The target is a ribonuclease P protein component from a Bacteroidales bacterium.

Target sequence: MDFGFPKHEKVCFKKDIDALLESGDVVFRYPLRVLYRNNTGSECHRALFTVPKKSFKRAVVRNLLKRRMREAYRHLKHLLGGEPFCDLMFIYVAKEIKDYGSIFSKMGEILVKIAGSGTKGNDLPAADAAEVL

Starting nanobody, numbered sequentially along the chain like the target: QVQLQESGGGLVQPGGSLRLSCAASGLTFSTYVMSWYRQAPGKERELVATTLTDGSSTQYADSVKGRFTISRDNAKNTVSLQMNSLKPEDTAVYYCNLLFYSNGQIYDYWGQGTQVTVSS

All structures and binding effects described here are computed predictions rather than measurements.

## Position 57

What does Ser57Asn, in the binder's CDR2, do to the starting design, our first reference?

Prediction: The mutation is neutral. Serine only grazes target Gly24, while the longer asparagine hydrogen-bonds to target Asp25 and the backbone of Ser23 and Gly24. These bonds bring no clear gain, perhaps because they replace bonds to water. Ser57 stays.

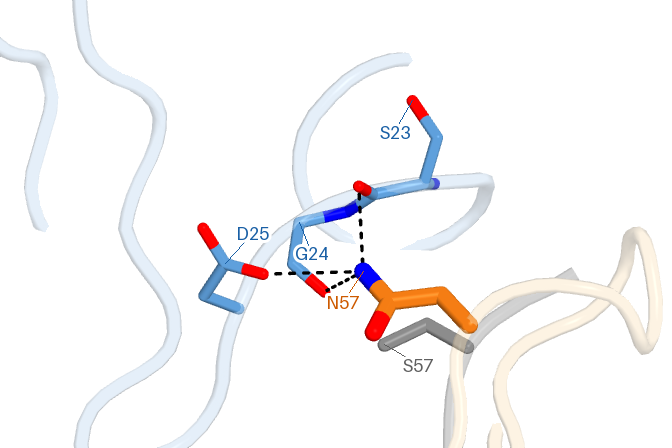
Ser57Asn beside target Ser23, Gly24 and Asp25, with the old side chain gray, the new one orange and target residues blue. Only one of the repeated predictions is pictured each time, with dashes for its possible hydrogen bonds; the discussion ignores those that don't recur across predictions.

## Positions 101 and 109

How does the CDR3 pair Tyr101Glu and Tyr109Phe fare?

Prediction: This mutant is less likely to bind, by the model, and has no reliable pose. In the reference, Tyr101 lies against target Ile17, Leu21, Leu48 and Met89, and Tyr109 against target Lys54. Putting a charge into that hydrophobic patch is plausibly the greater cost, though the two mutations are not separated. Neither is kept.

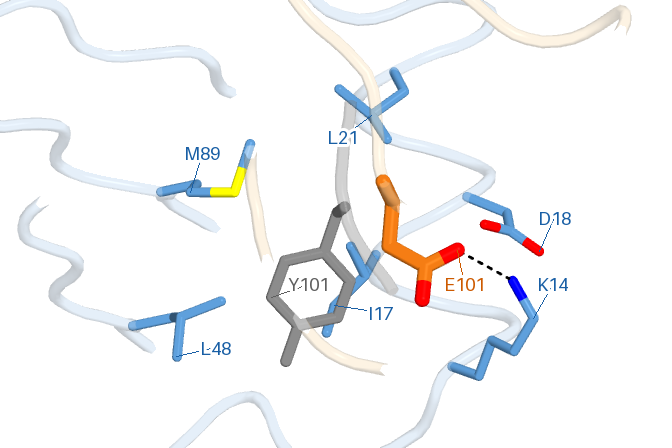
Tyr101Glu with nearby target residues, including Ile17, Leu21, Leu48 and Met89.

## Position 106

What follows from Ile106Val in CDR3?

Prediction: The effect on binding is neutral. Isoleucine rests on target Thr50, Val51 and Pro52. Valine, one carbon smaller, loses Val51 but holds the other two, which apparently suffices. The reference is unchanged.

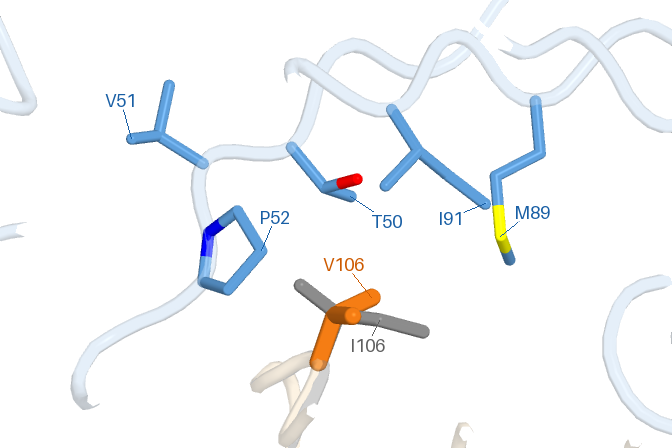
Ile106Val near target Thr50, Val51, Pro52, Met89 and Ile91.

## Position 97

How does the binder respond to Asn97Trp, at the base of CDR3?

Prediction: The mutation is deleterious. Asn97 hydrogen-bonds to target Arg33, as do the binder's Ser35, Tyr37 and Thr50. The mutant cannot be placed with confidence, but a bulky indole probably crowds this polar cluster and cannot accept the same bond. Asn97 is retained.

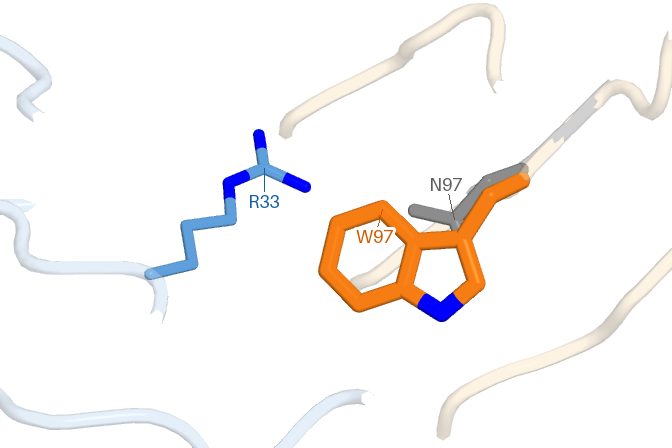
Asn97Trp near target Arg33, with the mutant laid onto the earlier design's pose.

## Position 100

What is the effect of Phe100Ala in CDR3?

Prediction: Binding becomes less likely, and the model settles on no dependable pose. Phe100 makes no persistent contact with the target, so contacts do not explain the result. The ring may support the shape of CDR3, and it stays.

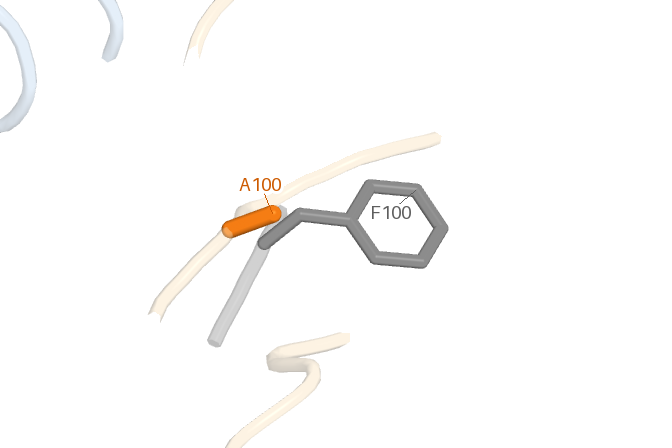
Phe100Ala, with no target residue close enough to be drawn.

## Position 53

What happens with Thr53Pro in CDR2?

Prediction: Proline is deleterious, leaving the complex without a trustworthy pose. Threonine only brushes target Leu21, so there is little direct contact to lose. Proline restricts the backbone and removes its amide hydrogen, which may distort the loop. The starting design remains the reference.

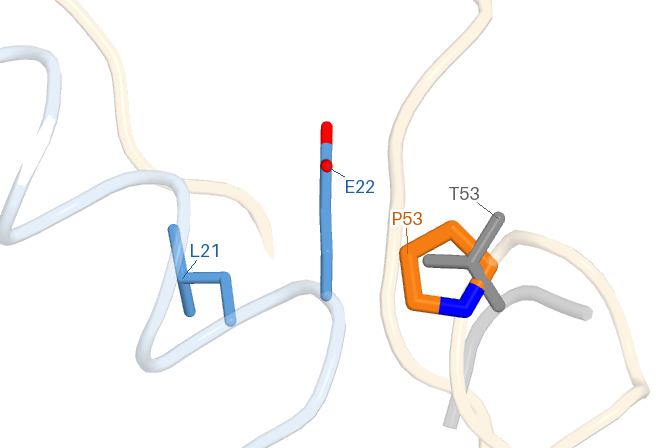
Thr53Pro next to target Leu21 and Glu22.

## Positions 52 and 53

What comes of combining Leu52Gly and Thr53Phe in CDR2?

Prediction: The pair is strongly beneficial, and this mutant becomes the reference. Leu52 lies along target residues Leu21 to Gly24, whereas glycine hardly reaches Glu22. Phe53 takes over, covering target Asp18, Leu21 and Glu22 and hydrogen-bonding to Glu22 through its backbone. Glycine may give the ring room to settle, but this mutant cannot divide the credit.

The pose also shifts. Binder Asp108 gains a salt bridge to target Arg33, while binder Ser35 loses its bond to that arginine and binder Asp54 comes close to the like-charged target Glu22.

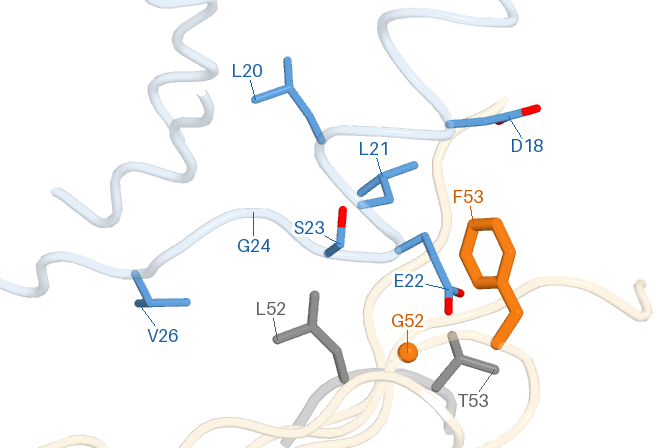
Leu52Gly and Thr53Phe along the target stretch that includes Asp18, Leu21, Glu22, Ser23 and Gly24.

## Position 109

Does Tyr109Glu, in CDR3, change the picture?

Prediction: It is neutral. Tyrosine's packing against target Lys54 gives way to a salt bridge with the same lysine. Elsewhere, binder Gln59 and Gln105 lose hydrogen bonds to the target backbone. Either a ring or an acid seems acceptable beside this lysine, and Tyr109 stays.

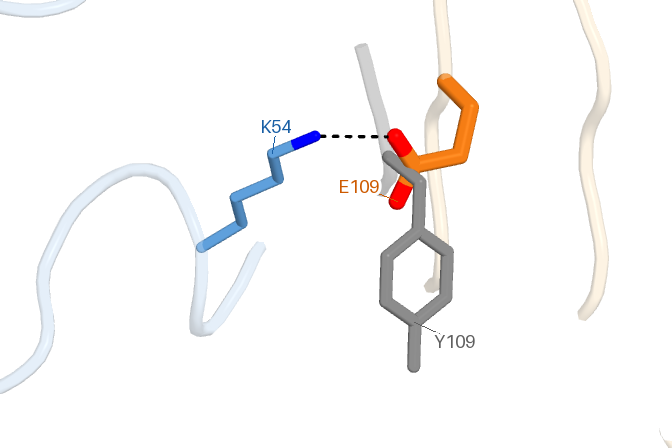
Tyr109Glu beside target Lys54.

## Position 105

Where does Gln105Asn, in CDR3, leave the design?

Prediction: The mutant is about as likely to bind as the reference, which stands. Glutamine touches target Lys53 and hydrogen-bonds to the backbone of Val51. The shorter asparagine keeps only the Lys53 contact, suggesting that the bond contributes little.

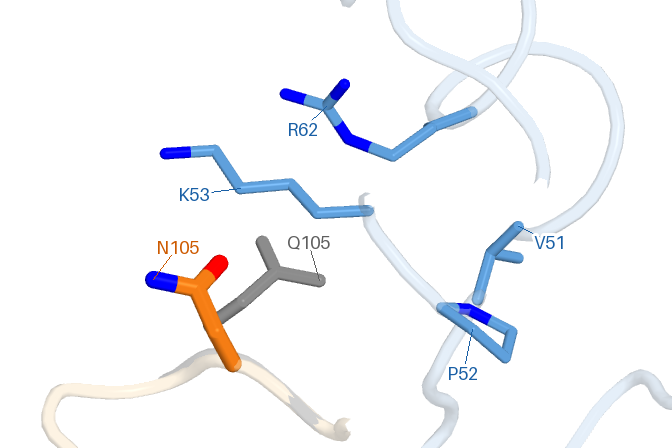
Gln105Asn near target Val51, Pro52, Lys53 and Arg62.

## Positions 52 and 106

How do Gly52His in CDR2 and Ile106Leu in CDR3 act together?

Prediction: They are strongly deleterious and are not adopted. Where glycine makes almost no contact, histidine lies against target Glu22, Ser23 and Gly24 and bonds to the Gly24 backbone. However, binder Phe53 loses its packing against target Leu21 and Glu22.

Leu106 keeps target Thr50 and Ile91 but trades Val51 and Pro52 for Met89. A side chain at binder position 52 may displace the neighboring ring, although the change in CDR3 could also be responsible.

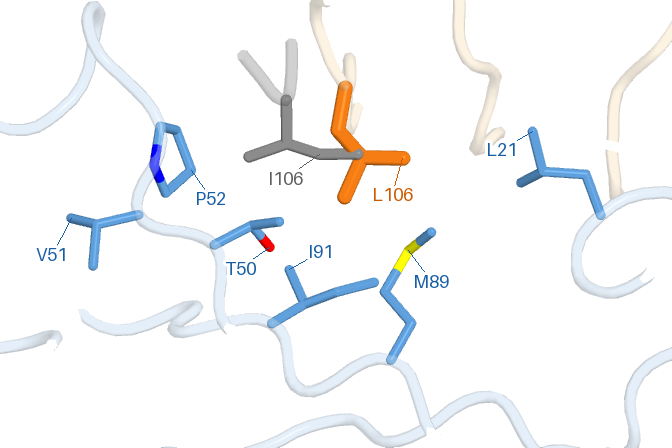
Ile106Leu among target residues including Thr50, Val51, Pro52, Met89 and Ile91.

## Positions 57 and 99

What results from Ser57Ala in CDR2 with Leu99Thr in CDR3?

Prediction: The model makes this mutant less likely to bind, so the reference holds. Alanine touches target Ser23 just as serine does. Thr99 gives up leucine's hydrophobic contacts with target Leu21 and Ile91 for a hydrogen bond to Arg33, and binder Phe53 also leaves Leu21. Lost nonpolar packing is a reasonable explanation, though neither mutation is tested alone.

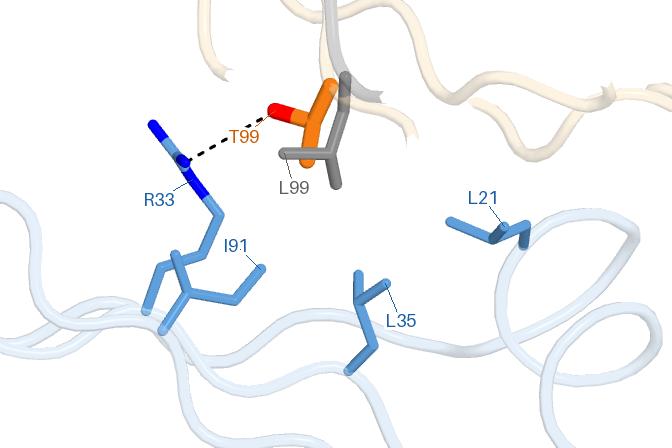
Leu99Thr near target Leu21, Arg33, Leu35 and Ile91.

## Positions 33 and 57

What does the model make of Val33Tyr in CDR1 with Ser57Leu in CDR2?

Prediction: Binding is far less likely, and both mutations are discarded. Tyr33 keeps valine's contact with target Leu21 and adds Leu35 and a hydrogen bond to the Gly24 backbone. Leu57 extends serine's reach from target Ser23 to Gly24 and Asp25.

Despite these additions, binder Phe53 loses target Leu21, and binder Ile106 loses target Val51. The larger side chains may push better-fitting groups out of place.

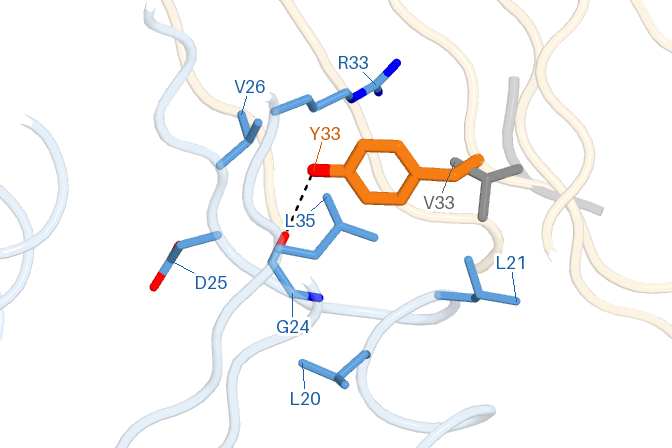
Val33Tyr with surrounding target residues, including Leu21, Gly24, Arg33 and Leu35.

## Position 53

How does Phe53Gln, in CDR2, compare with the reference?

Prediction: Glutamine is deleterious. Phenylalanine covers target Asp18, Leu21 and Glu22, while the flexible, polar replacement makes only faint contact with Glu22. Because Gly52 is still present, this comparison supports a contribution from the ring itself, probably through its broad nonpolar face. Phe53 is kept.

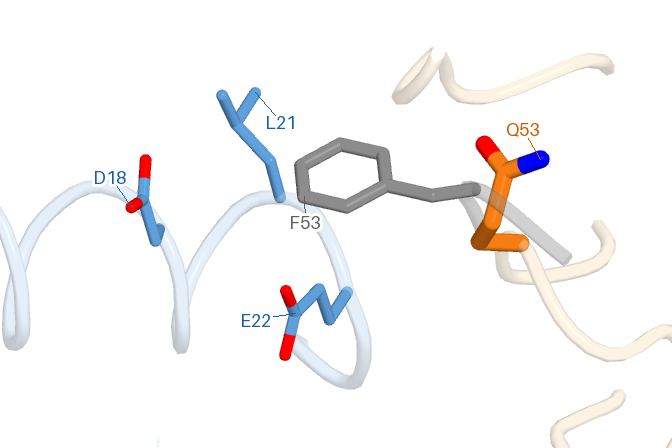
Phe53Gln beside target Asp18, Leu21 and Glu22.

## Positions 54 and 104

What is the outcome of Asp54His in CDR2 with Gly104Asp in CDR3?

Prediction: The combination is deleterious and is set aside. Histidine replaces an acid close to target Glu22 with packing and a hydrogen bond, which looks favorable locally. Yet binder Phe53 loses target Leu21 and Glu22, and binder Asp108 loses target Pro52.

Neither residue at position 104 contacts the target consistently, though removing glycine could strain CDR3. Either mutation might account for the decline.

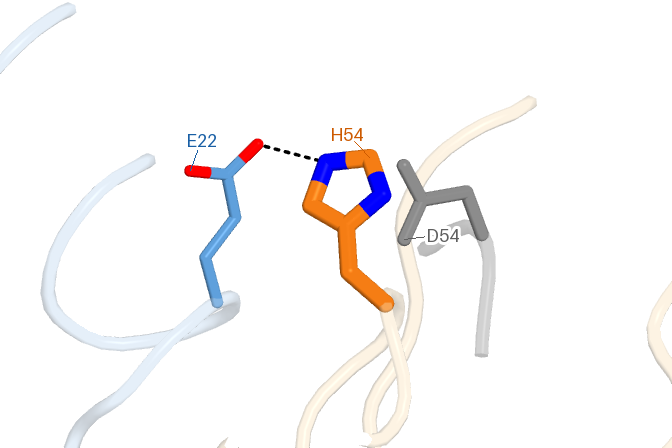
Asp54His next to target Glu22.

## Position 35

What difference does Ser35Asp, in CDR1, make?

Prediction: This mutant is far more likely to bind, by the model, and becomes the reference. Ser35 has no stable target contact in the previous reference, whereas aspartate forms a salt bridge with target Arg33. Pairing that positive charge with an acid probably drives the gain.

The pose shifts too, and binder Tyr37 and Asn97 give up their hydrogen bonds to Arg33. In the framework, Tyr37 now meets target Val93, while Glu44 lies against target Tyr30 and forms a salt bridge with Lys98.

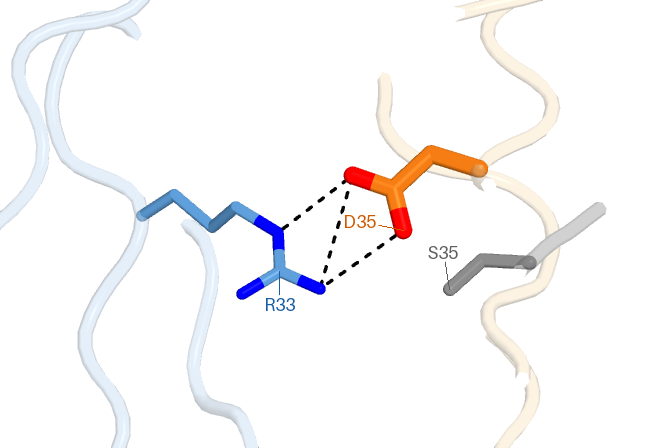
Ser35Asp beside target Arg33.

## Position 50

What happens when the binder's CDR2 takes Thr50Asp?

Prediction: The mutation is strongly deleterious, and no convincing pose emerges. Binder Thr50 hydrogen-bonds to target Arg33, which already pairs with binder Asp35. A second acid might repel Asp35 or be buried without an adequate partner. The threonine stays.

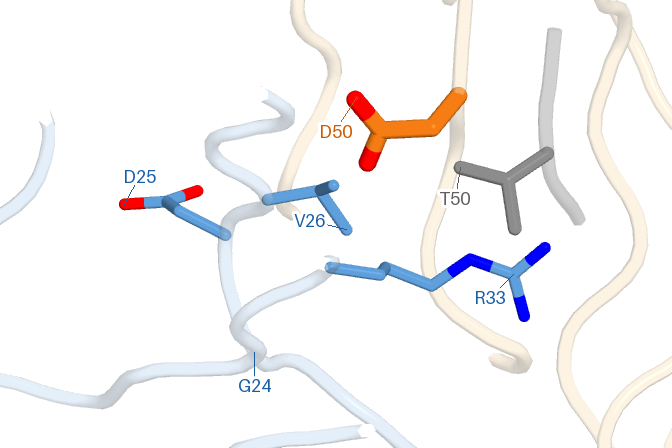
Thr50Asp near target Gly24, Asp25, Val26 and Arg33.

## The resulting design

The best design overall carries Ser35Asp, Leu52Gly and Thr53Phe. It is predicted to be far more likely to bind than the starting nanobody, and its interface is modelled with confidence.

Final sequence: QVQLQESGGGLVQPGGSLRLSCAASGLTFSTYVMDWYRQAPGKERELVATTGFDGSSTQYADSVKGRFTISRDNAKNTVSLQMNSLKPEDTAVYYCNLLFYSNGQIYDYWGQGTQVTVSS

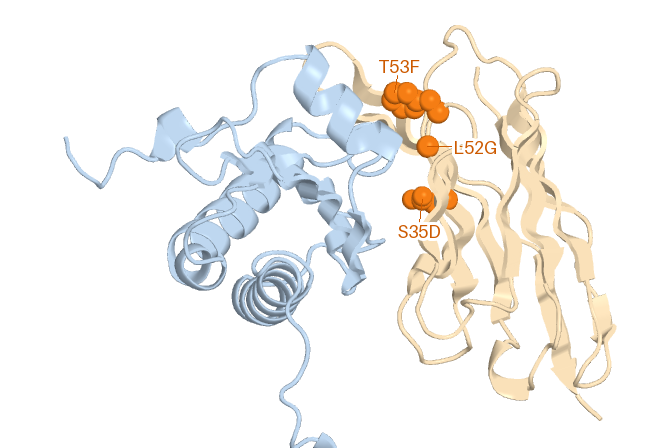
The whole final complex, with the target pale blue, the binder pale orange and side chains that differ from the start as orange spheres.

## What this target wants

At target Arg33, the predictions favor an acid at binder position 35, supported by an uncharged hydrogen-bonding partner, binder Thr50. At target Leu21 and Glu22, they favor an aromatic ring at binder position 53, with glycine at 52.

They also favor keeping Tyr101 on the hydrophobic patch of target Ile17, Leu21, Leu48 and Met89, and isoleucine or valine at binder position 106 against target Thr50 and Pro52. Binder Val33, Leu99 and Phe100 are best left in place. The framework completes the modelled interface, with Tyr37 and Leu47 on target Phe28 and Glu44 paired with target Lys98. Binder positions 57, 105 and 109 each tolerate a polar substitution without predicted gain.

The predictions argue against a second acid at binder position 50, tryptophan at 97, proline or glutamine at 53, and probably a charge at 101. Added bulk around Phe53 also deserves caution, since every mutant that loses this ring's contact with target Leu21 is predicted to be less likely to bind, whatever contacts it gains.